Student: The target is the XRE-family HTH domain of a DNA-binding transcriptional regulator from an unclassified Fibrobacter.

Target sequence: MNYKNEEVFNRAFRKLMLELRKNMLCSQTALSKCVGVTRQAISMMECGKRLPSLQGFCELAQGVGLTPAQLMNWLERICEVESNAARPDVRNINMALEYVRNAKESANSAKCV

Starting minibinder: MSLEEKYNKLFDKFLKIAEEQEKLMREGKDKKKQKELYKELEKIQKEQQKIMKEMKKEGLLDPIELIRLFVRGNGPQSEYLSAAKRYLENQ

The predicted pose of the binder on its target:
């Protein structure tokens, strides 16, 4: 992934925000309350008009029950998928599979803590 | 069986099928089966989403905490499906 590619990165972050809310089964207003931002800020991130600050990204993760590392790892997976659309590589499939394995282990550990 | 148990069993099934699909992709074998497994994985995730909606409707747990638990698992599954779809489209 080339992080200087603004188009790919912005598309990936929009997808992250949309997938996050889709899987929480909640409104923009409900997500905004979880995270501690305005509904308008959520809307702007979902339409690609806004990126959060580094601290804002960490707060977003914590507001939805993830560590900042978990949310960043998810963003990195989306970035890899979006950047590799024209050049399929089985290593990307293997990396995505490892992400699924690690998520299961993390969910079990969080439940115990 | 509880809804959470049903969800977790579907996650385990998803992982097992995804491992089979990745192996076929890595070995360059049986492209038809690779596509069939993709459709099974999509079906599993849709069933998990139905279970999440049912748990929320029944009010059995804190809705925000429940959603956070399932987002952790469902997000990675969605990214695997995206990667697999692009791989299949370009092979």
């Amino acid at each position: 992934m080339n992080y200087k590619n603004e188009e790919v990165f912005n598309r990936a972050f929009r997808k992250l925000m949309l997938e996050l809310r889709k899987n929480m089964l909640c409104s923009q207003t409900a997500l905004s309350k979880c995270v501690g931002v305005t509904r308008q800020a959520i809307s702007m991130m979902e339409c690609g008009k806004r990126l959060p600050s580094l601290q804002g990204f960490c707060e977003l993760a914590q507001g939805v029950g993830l560590t900042p590392a978990q949310l960043m790892n998810w963003l990195e997976r989306i970035c890899e998928v979006e950047s590799n659309a024209a050049r399929p590589d089985v290593r990307n499939i293997n990396m995505a599979l490892e992400y699924v394995r690690n998520a299961k282990e993390s969910a079990n550990s969080a439940k115990c803590v | 069986m509880s809804l959470e148990e049903k969800y977790n069993k579907l996650f385990d099934k998803f992982l097992k099928i995804a491992e089979e699909q990745e192996k076929l992709m890595r070995e360059g074998k049986d492209k038809k089966k690779q596509k069939e497994l993709y459709k099974e994985l999509e079906k599993i995730q849709k069933e998990q989403q139905k279970i999440m909606k049912e748990m929320k409707k029944e009010g059995l747990l804190d809705p925000i905490e429940l959603i956070r638990l399932f987002v952790r698992g469902n997000g990675p599954q969605s990214e695997y499906l995206s990667a697999a779809k692009r791989y299949l489209e370009n092979q």

Tutor: All structures and binding effects here come from computation, not measurement.

Student: What is the expected affinity change for P63S+G75E? Binder Pro63 has no steady contact, and Gly75 only grazes target Trp74.

Tutor: A predicted increase, so this becomes the working design. Ser63 rests against target Met24 and hydrogen-bonds to its backbone. Glu75 lies against target Trp74 and Tyr99, hydrogen-bonding to the tyrosine. Both new polar groups may help anchor the binder's third helix, but their effects can't be separated here.

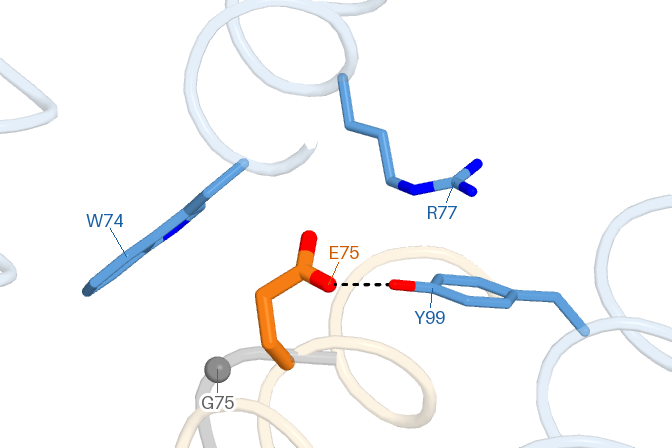
G75E is shown with the old residue in gray, the new in orange, and target Trp74, Arg77 and Tyr99 in blue. Here and below, any dashes link polar atoms that lie close in one sampled model; some don't hold up in repeat predictions, and the text doesn't count them.

Student: Binder Tyr87 touches target Pro88, Asp89 and Ile93. What is the expected binding outcome of Y87F?

Tutor: Probably unchanged binding, so Tyr87 stays. Phenylalanine keeps those neighbors and adds target Val90, suggesting that the hydroxyl contributes little.

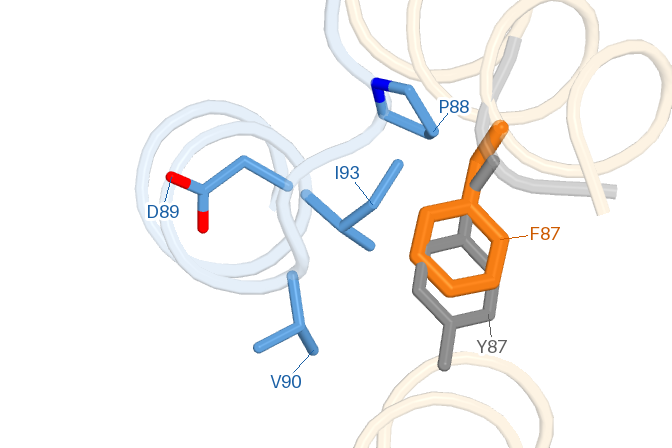
Y87F is shown beside target Pro88, Asp89, Val90 and Ile93.

Student: Does S63V, at the serine bonded to target Met24, do anything to binding?

Tutor: Yes, it is predicted to weaken it greatly, and no reliable bound arrangement emerges. Valine lacks the hydrogen-bonding hydroxyl, and its branched shape may fit this spot poorly.

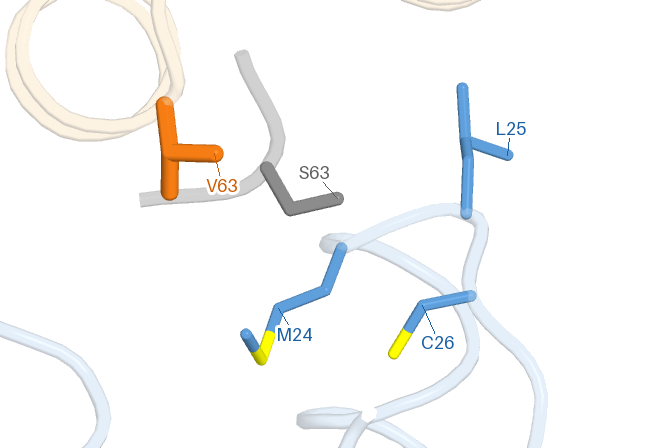
S63V is overlaid on the earlier design's pose, near target Met24, Leu25 and Cys26.

Student: Binder Arg26 touches target Val90, and Arg68 hydrogen-bonds to the backbone of target Gly65. Which should bind more tightly, R26Y+R68I or the working design?

Tutor: The working design, by a wide predicted margin. The variant can't be placed with confidence. Isoleucine's side chain cannot reproduce Arg68's hydrogen bond, but either substitution could be responsible.

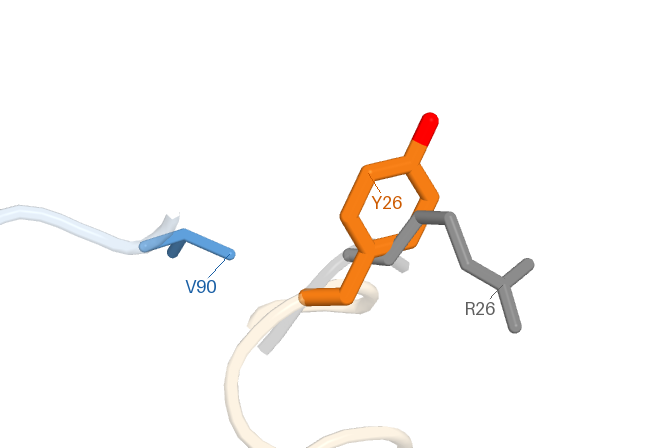
R26Y is shown next to target Val90.

Student: What affinity change is expected for M25A+R72Y? Binder Met25 sits against target Ile93, while Arg72 only brushes target Ala103, Ala107 and Ala110.

Tutor: A predicted decrease. Tyr72 hydrogen-bonds to target Gln70, but Ala25 has no steady partner, and binder Glu75 loses its bond to target Tyr99. The new contact may not repay those losses.

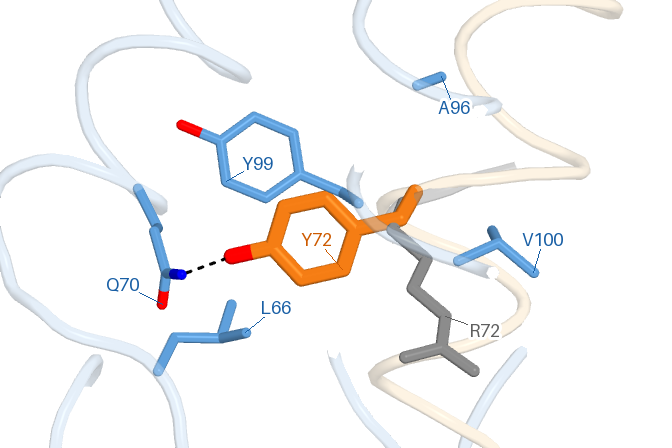
R72Y is shown with target Leu66, Gln70 and Tyr99, with the old binder overlaid on the new pose.

Student: Binder Leu66 rests on target Leu25. What outcome is expected from L66T?

Tutor: Much diminished predicted binding. Thr66 touches target Met24 and Leu25, but binder Ser63 loses its hold on Met24, hydrogen bond included. Leucine's longer nonpolar side chain may seat this end of the helix better.

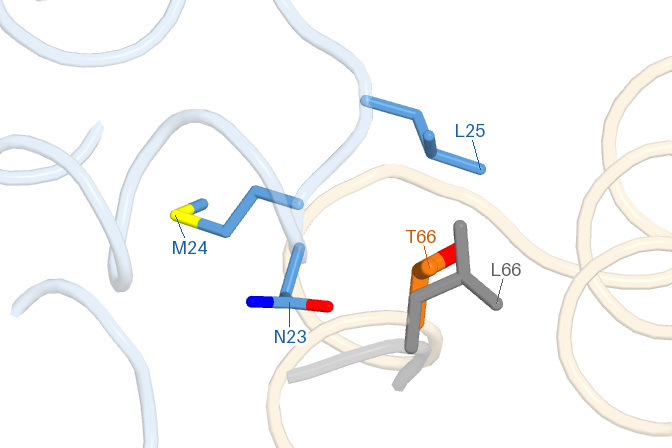
L66T is shown beside target Asn23, Met24 and Leu25.

Student: Binder Ala83 scarcely reaches target Asn92, Ile93 and Ala96. Does A83I affect binding at all?

Tutor: Yes, it strengthens predicted binding and joins the working design. Ile83 nestles against target Pro88, Asn92 and Ile93, probably filling space that alanine leaves empty.

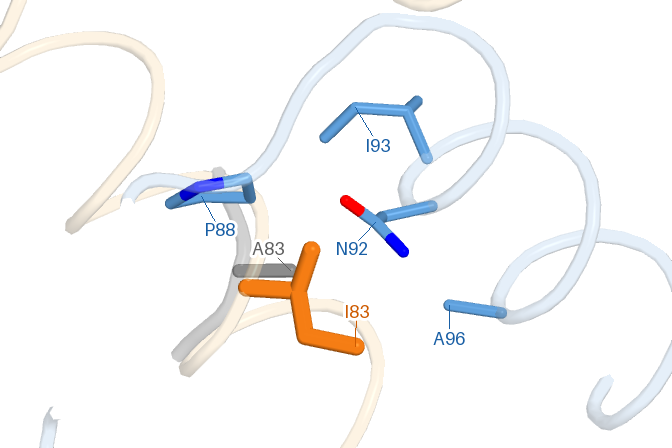
A83I is shown among target Pro88, Asn92, Ile93 and Ala96.

Student: Binder Glu22, on the first helix, touches target Ile93 and Leu97 and hydrogen-bonds to Asn94. Which should bind more tightly, E22F or the working design?

Tutor: The predictions favor E22F, which is carried forward. Phe22 gives up the hydrogen bond but covers target Val90, Ile93, Asn94 and Leu97. This largely nonpolar patch plausibly suits a ring better than a carboxylate.

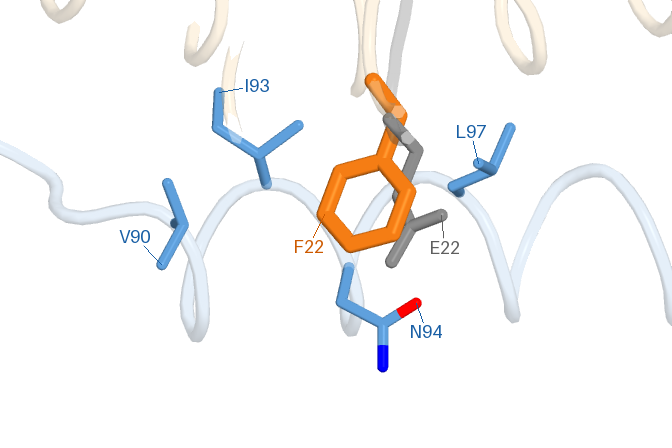
E22F is shown against target Val90, Ile93, Asn94 and Leu97.

Student: What is the expected affinity change for M25V, at the methionine touching target Ile93?

Tutor: None to speak of is predicted, so Met25 stays. Valine only skims target Val90 and Ile93, which suggests that close packing here matters little.

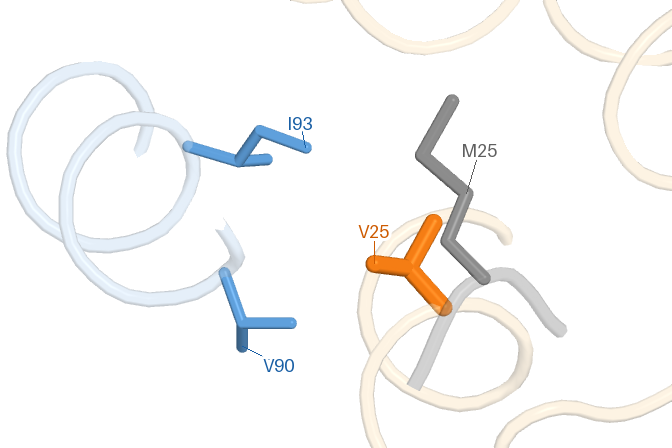
M25V is shown near target Val90 and Ile93.

Student: What outcome is expected from L66S+I67L? Binder Leu66 contacts target Leu25, and Ile67 contacts target Leu20, Asn23, Met24 and Trp74.

Tutor: Far weaker modelled binding. Ser66 trades target Leu25 for Met24 and a hydrogen bond to the Asn23 backbone. Leu67 drops target Asn23 and gains target Val64 and Leu66, while binder Leu15 and Arg68 lose contacts. Shrinking position 66 may hurt, as with threonine, though I67L could share the blame.

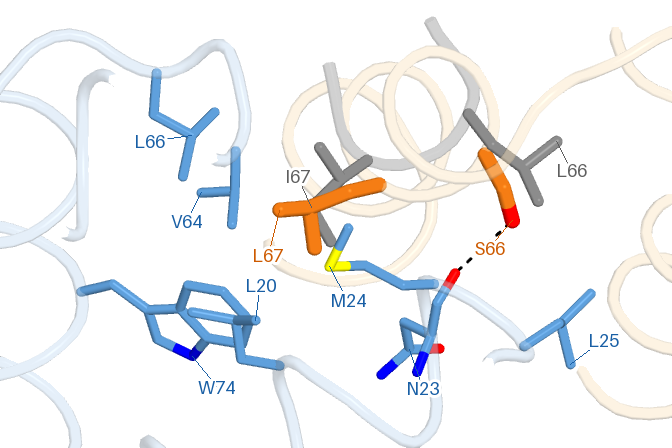
L66S+I67L is shown with target Leu20, Asn23, Met24, Leu25 and Trp74.

Student: Binder Phe70 lies against target Asn23 and Trp74. Does F70R do anything to binding?

Tutor: Yes, it weakens it in the model. Arg70 hydrogen-bonds to target Asn23 but leaves Trp74, so the aromatic contact is probably worth more than the polar one.

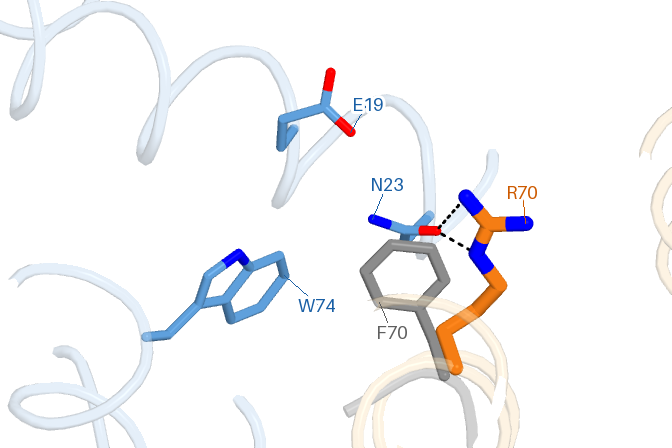
F70R is shown beside target Glu19, Asn23 and Trp74.

Student: Binder Ile83 meets target Pro88, Asn92 and Ile93. Which should bind more tightly, I83Q or the working design?

Tutor: Neither; they look equivalent in the predictions, and Ile83 stays. Gln83 touches target Ala96 instead. Reaching farther than alanine may matter more than being strictly nonpolar.

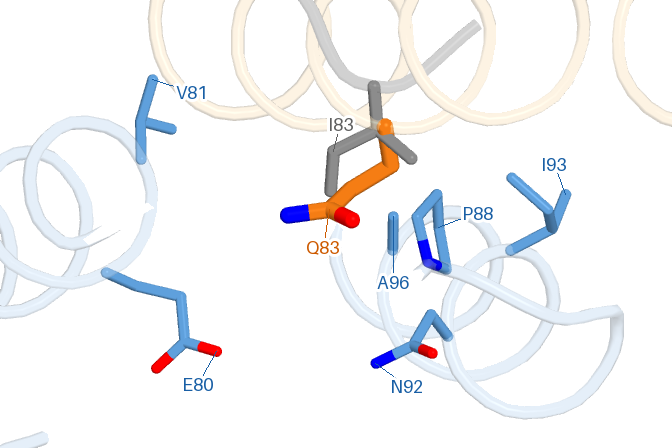
I83Q is shown among target Pro88, Asn92, Ile93 and Ala96.

Student: What affinity change is expected for K56E+F70Y? Binder Lys56, on the second helix, leans on target Leu25, and Phe70 meets target Asn23 and Trp74.

Tutor: A large predicted decrease. Tyr70 keeps both neighbors, but Glu56 finds no lasting partner, and binder Ile67 loses target Asn23. The charge reversal is a plausible cause, though the added hydroxyl can't be ruled out.

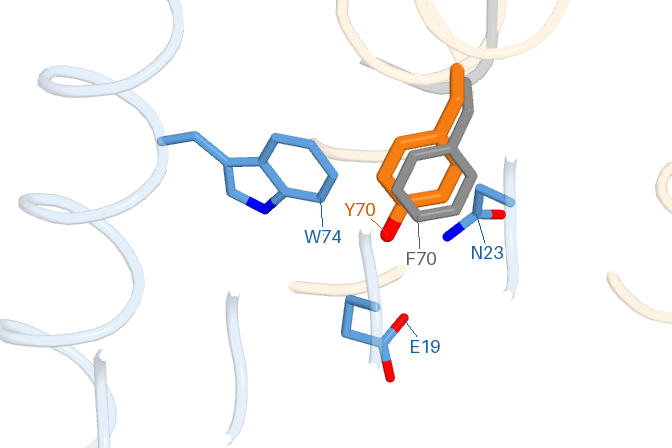
F70Y is shown beside target Glu19, Asn23 and Trp74.

Student: The binder's terminal Gln91 just brushes target Arg87. What is the expected binding outcome of Q91E?

Tutor: Computed binding diminishes. Glu91 also only brushes that arginine, despite their opposite charges. The contacts don't explain this result.

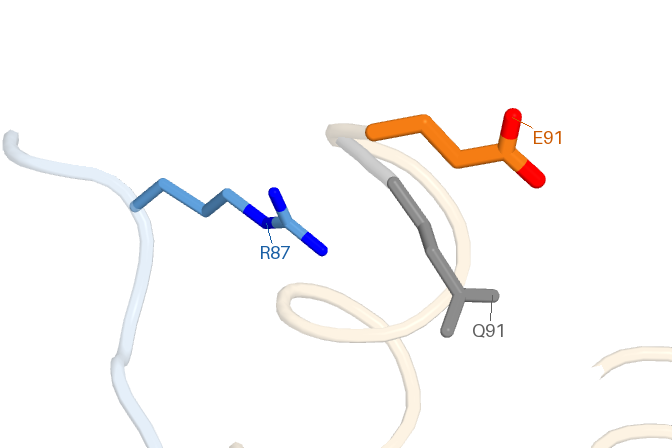
Q91E is shown near target Arg87.

Student: Binder Glu79 forms a salt bridge with target Arg77 and touches Val81 and Tyr99. Binder Tyr87 covers target Pro88, Asp89, Val90 and Ile93. Does E79W+Y87R affect binding at all?

Tutor: Yes, it strengthens predicted binding, and both substitutions enter the working design. Trp79 lies across target Arg77, Ala96 and Tyr99, while binder Glu75 takes over the salt bridge. Binder Arg87 touches target Arg87, Pro88 and Ile93, with backbone hydrogen bonds involving the first two. The broad ring and new bonds may outweigh having two positive charges close together, but neither substitution can be credited alone.

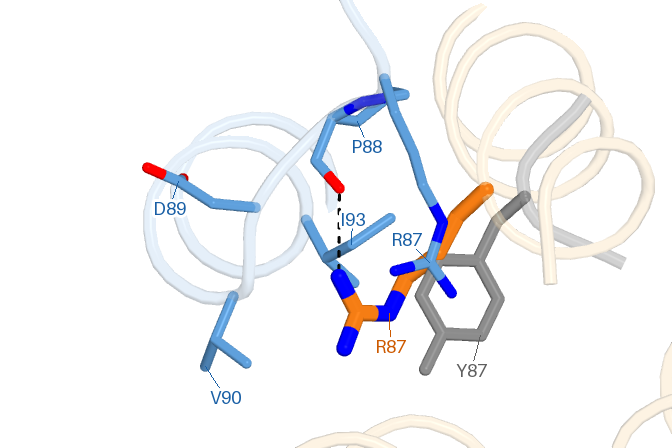
Y87R is shown with target Arg87, Pro88, Asp89, Val90 and Ile93.

Student: W79F changes that ring against target Arg77, Ala96 and Tyr99. Which should bind more tightly, this variant or the working design?

Tutor: They are predicted to be about equal, so Trp79 stays. Phe79 keeps those partners and adds target Glu80 and Val81. Either aromatic ring seems able to cover this surface.

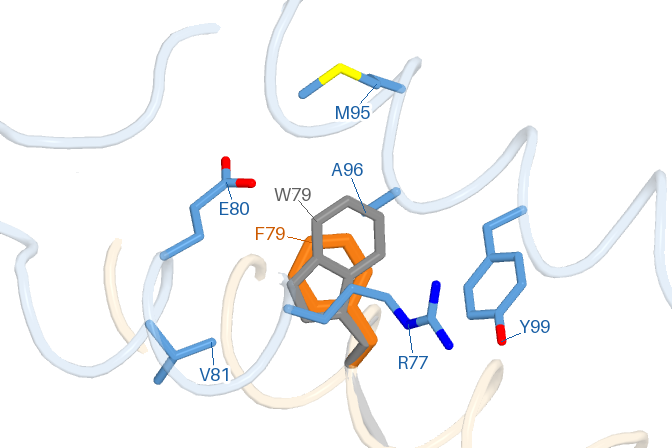
W79F is shown among target Arg77, Glu80, Val81, Ala96 and Tyr99.

Student: What affinity change is expected for R87Y, at the binder arginine touching target Arg87, Pro88 and Ile93?

Tutor: Essentially none is predicted, and the arginine remains. Tyr87 returns to target Pro88, Asp89, Val90 and Ile93. Since this reversal costs little, E79W probably supplies most of the pair's gain.

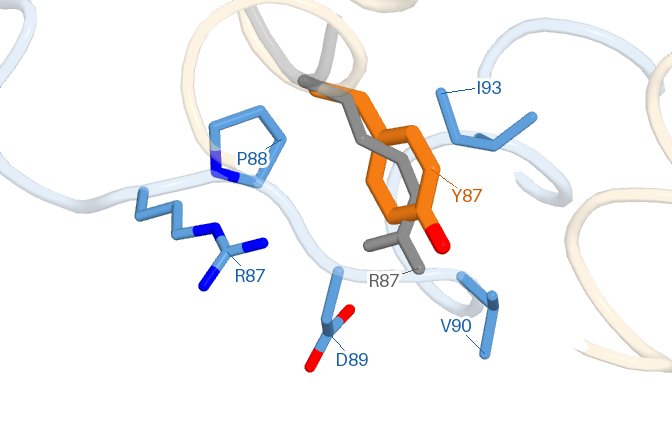
R87Y is shown beside target Arg87, Pro88, Asp89, Val90 and Ile93.

Student: Binder Lys56 rests against target Leu25. What binding outcome is expected from K56H?

Tutor: Much weaker predicted binding, with no trustworthy placement on the target. Histidine is shorter, stiffer and mostly uncharged, so lysine's reach or charge may matter, but there are no reliable contacts to confirm that.

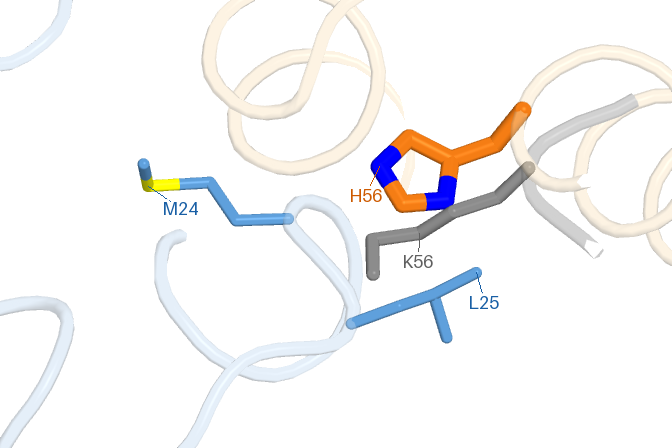
K56H is overlaid on the earlier design's pose, near target Met24 and Leu25.

Student: Binder Arg68 lies against target Gly65 and hydrogen-bonds to its backbone. Binder Glu75 touches target Trp74, pairs with Arg77 and hydrogen-bonds to Tyr99. Does R68Q+E75G do anything to binding?

Tutor: Yes, it sharply weakens modelled binding. Gln68 keeps the hydrogen bond but not the packing, and Gly75 makes no stable contact. Losing glutamate's interactions is a likely cause, and glycine may loosen the helix, though R68Q could contribute too.

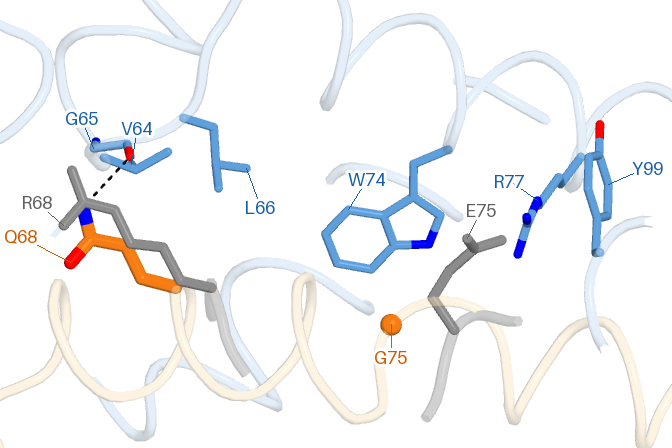
R68Q+E75G is shown with target Gly65, Trp74, Arg77 and Tyr99.

Student: Which design is best overall?

Tutor: The one carrying E22F+P63S+G75E+E79W+A83I+Y87R. It is predicted to bind far better than the starting design, and its interface is modelled with confidence.

Final sequence: MSLEEKYNKLFDKFLKIAEEQFKLMREGKDKKKQKELYKELEKIQKEQQKIMKEMKKEGLLDSIELIRLFVRGNEPQSWYLSIAKRRLENQ

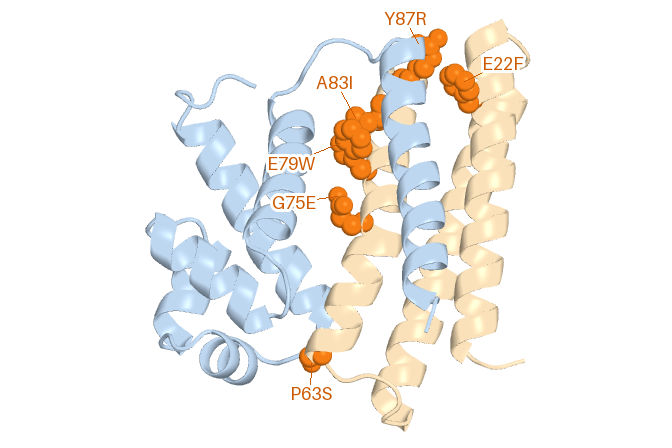
The final complex is shown with the target in pale blue, the binder in pale orange, and side chains that differ from the start as orange spheres.

Student: What does this target want from a binder?

Tutor: The predictions favor covering its nonpolar surfaces: phenylalanine at binder position 22 over target Ile93 and Leu97, an aromatic ring at 79 against target Arg77 and Tyr99, and something larger than alanine at 83. They also favor keeping binder Leu66 against target Leu25 and binder Phe70 against target Trp74.

Among polar groups, they favor binder Ser63 at the backbone of target Met24 and binder Lys56 beside target Leu25. Binder Glu75, bonding to target Arg77 and Tyr99, and binder Arg68, at target Gly65, also look valuable, though that evidence comes from paired substitutions.

Binder positions 25 and 87 tolerate some variety. The predictions argue against valine at 63, small polar residues at 66, arginine at 70, glutamate at 91 and replacing the lysine at 56.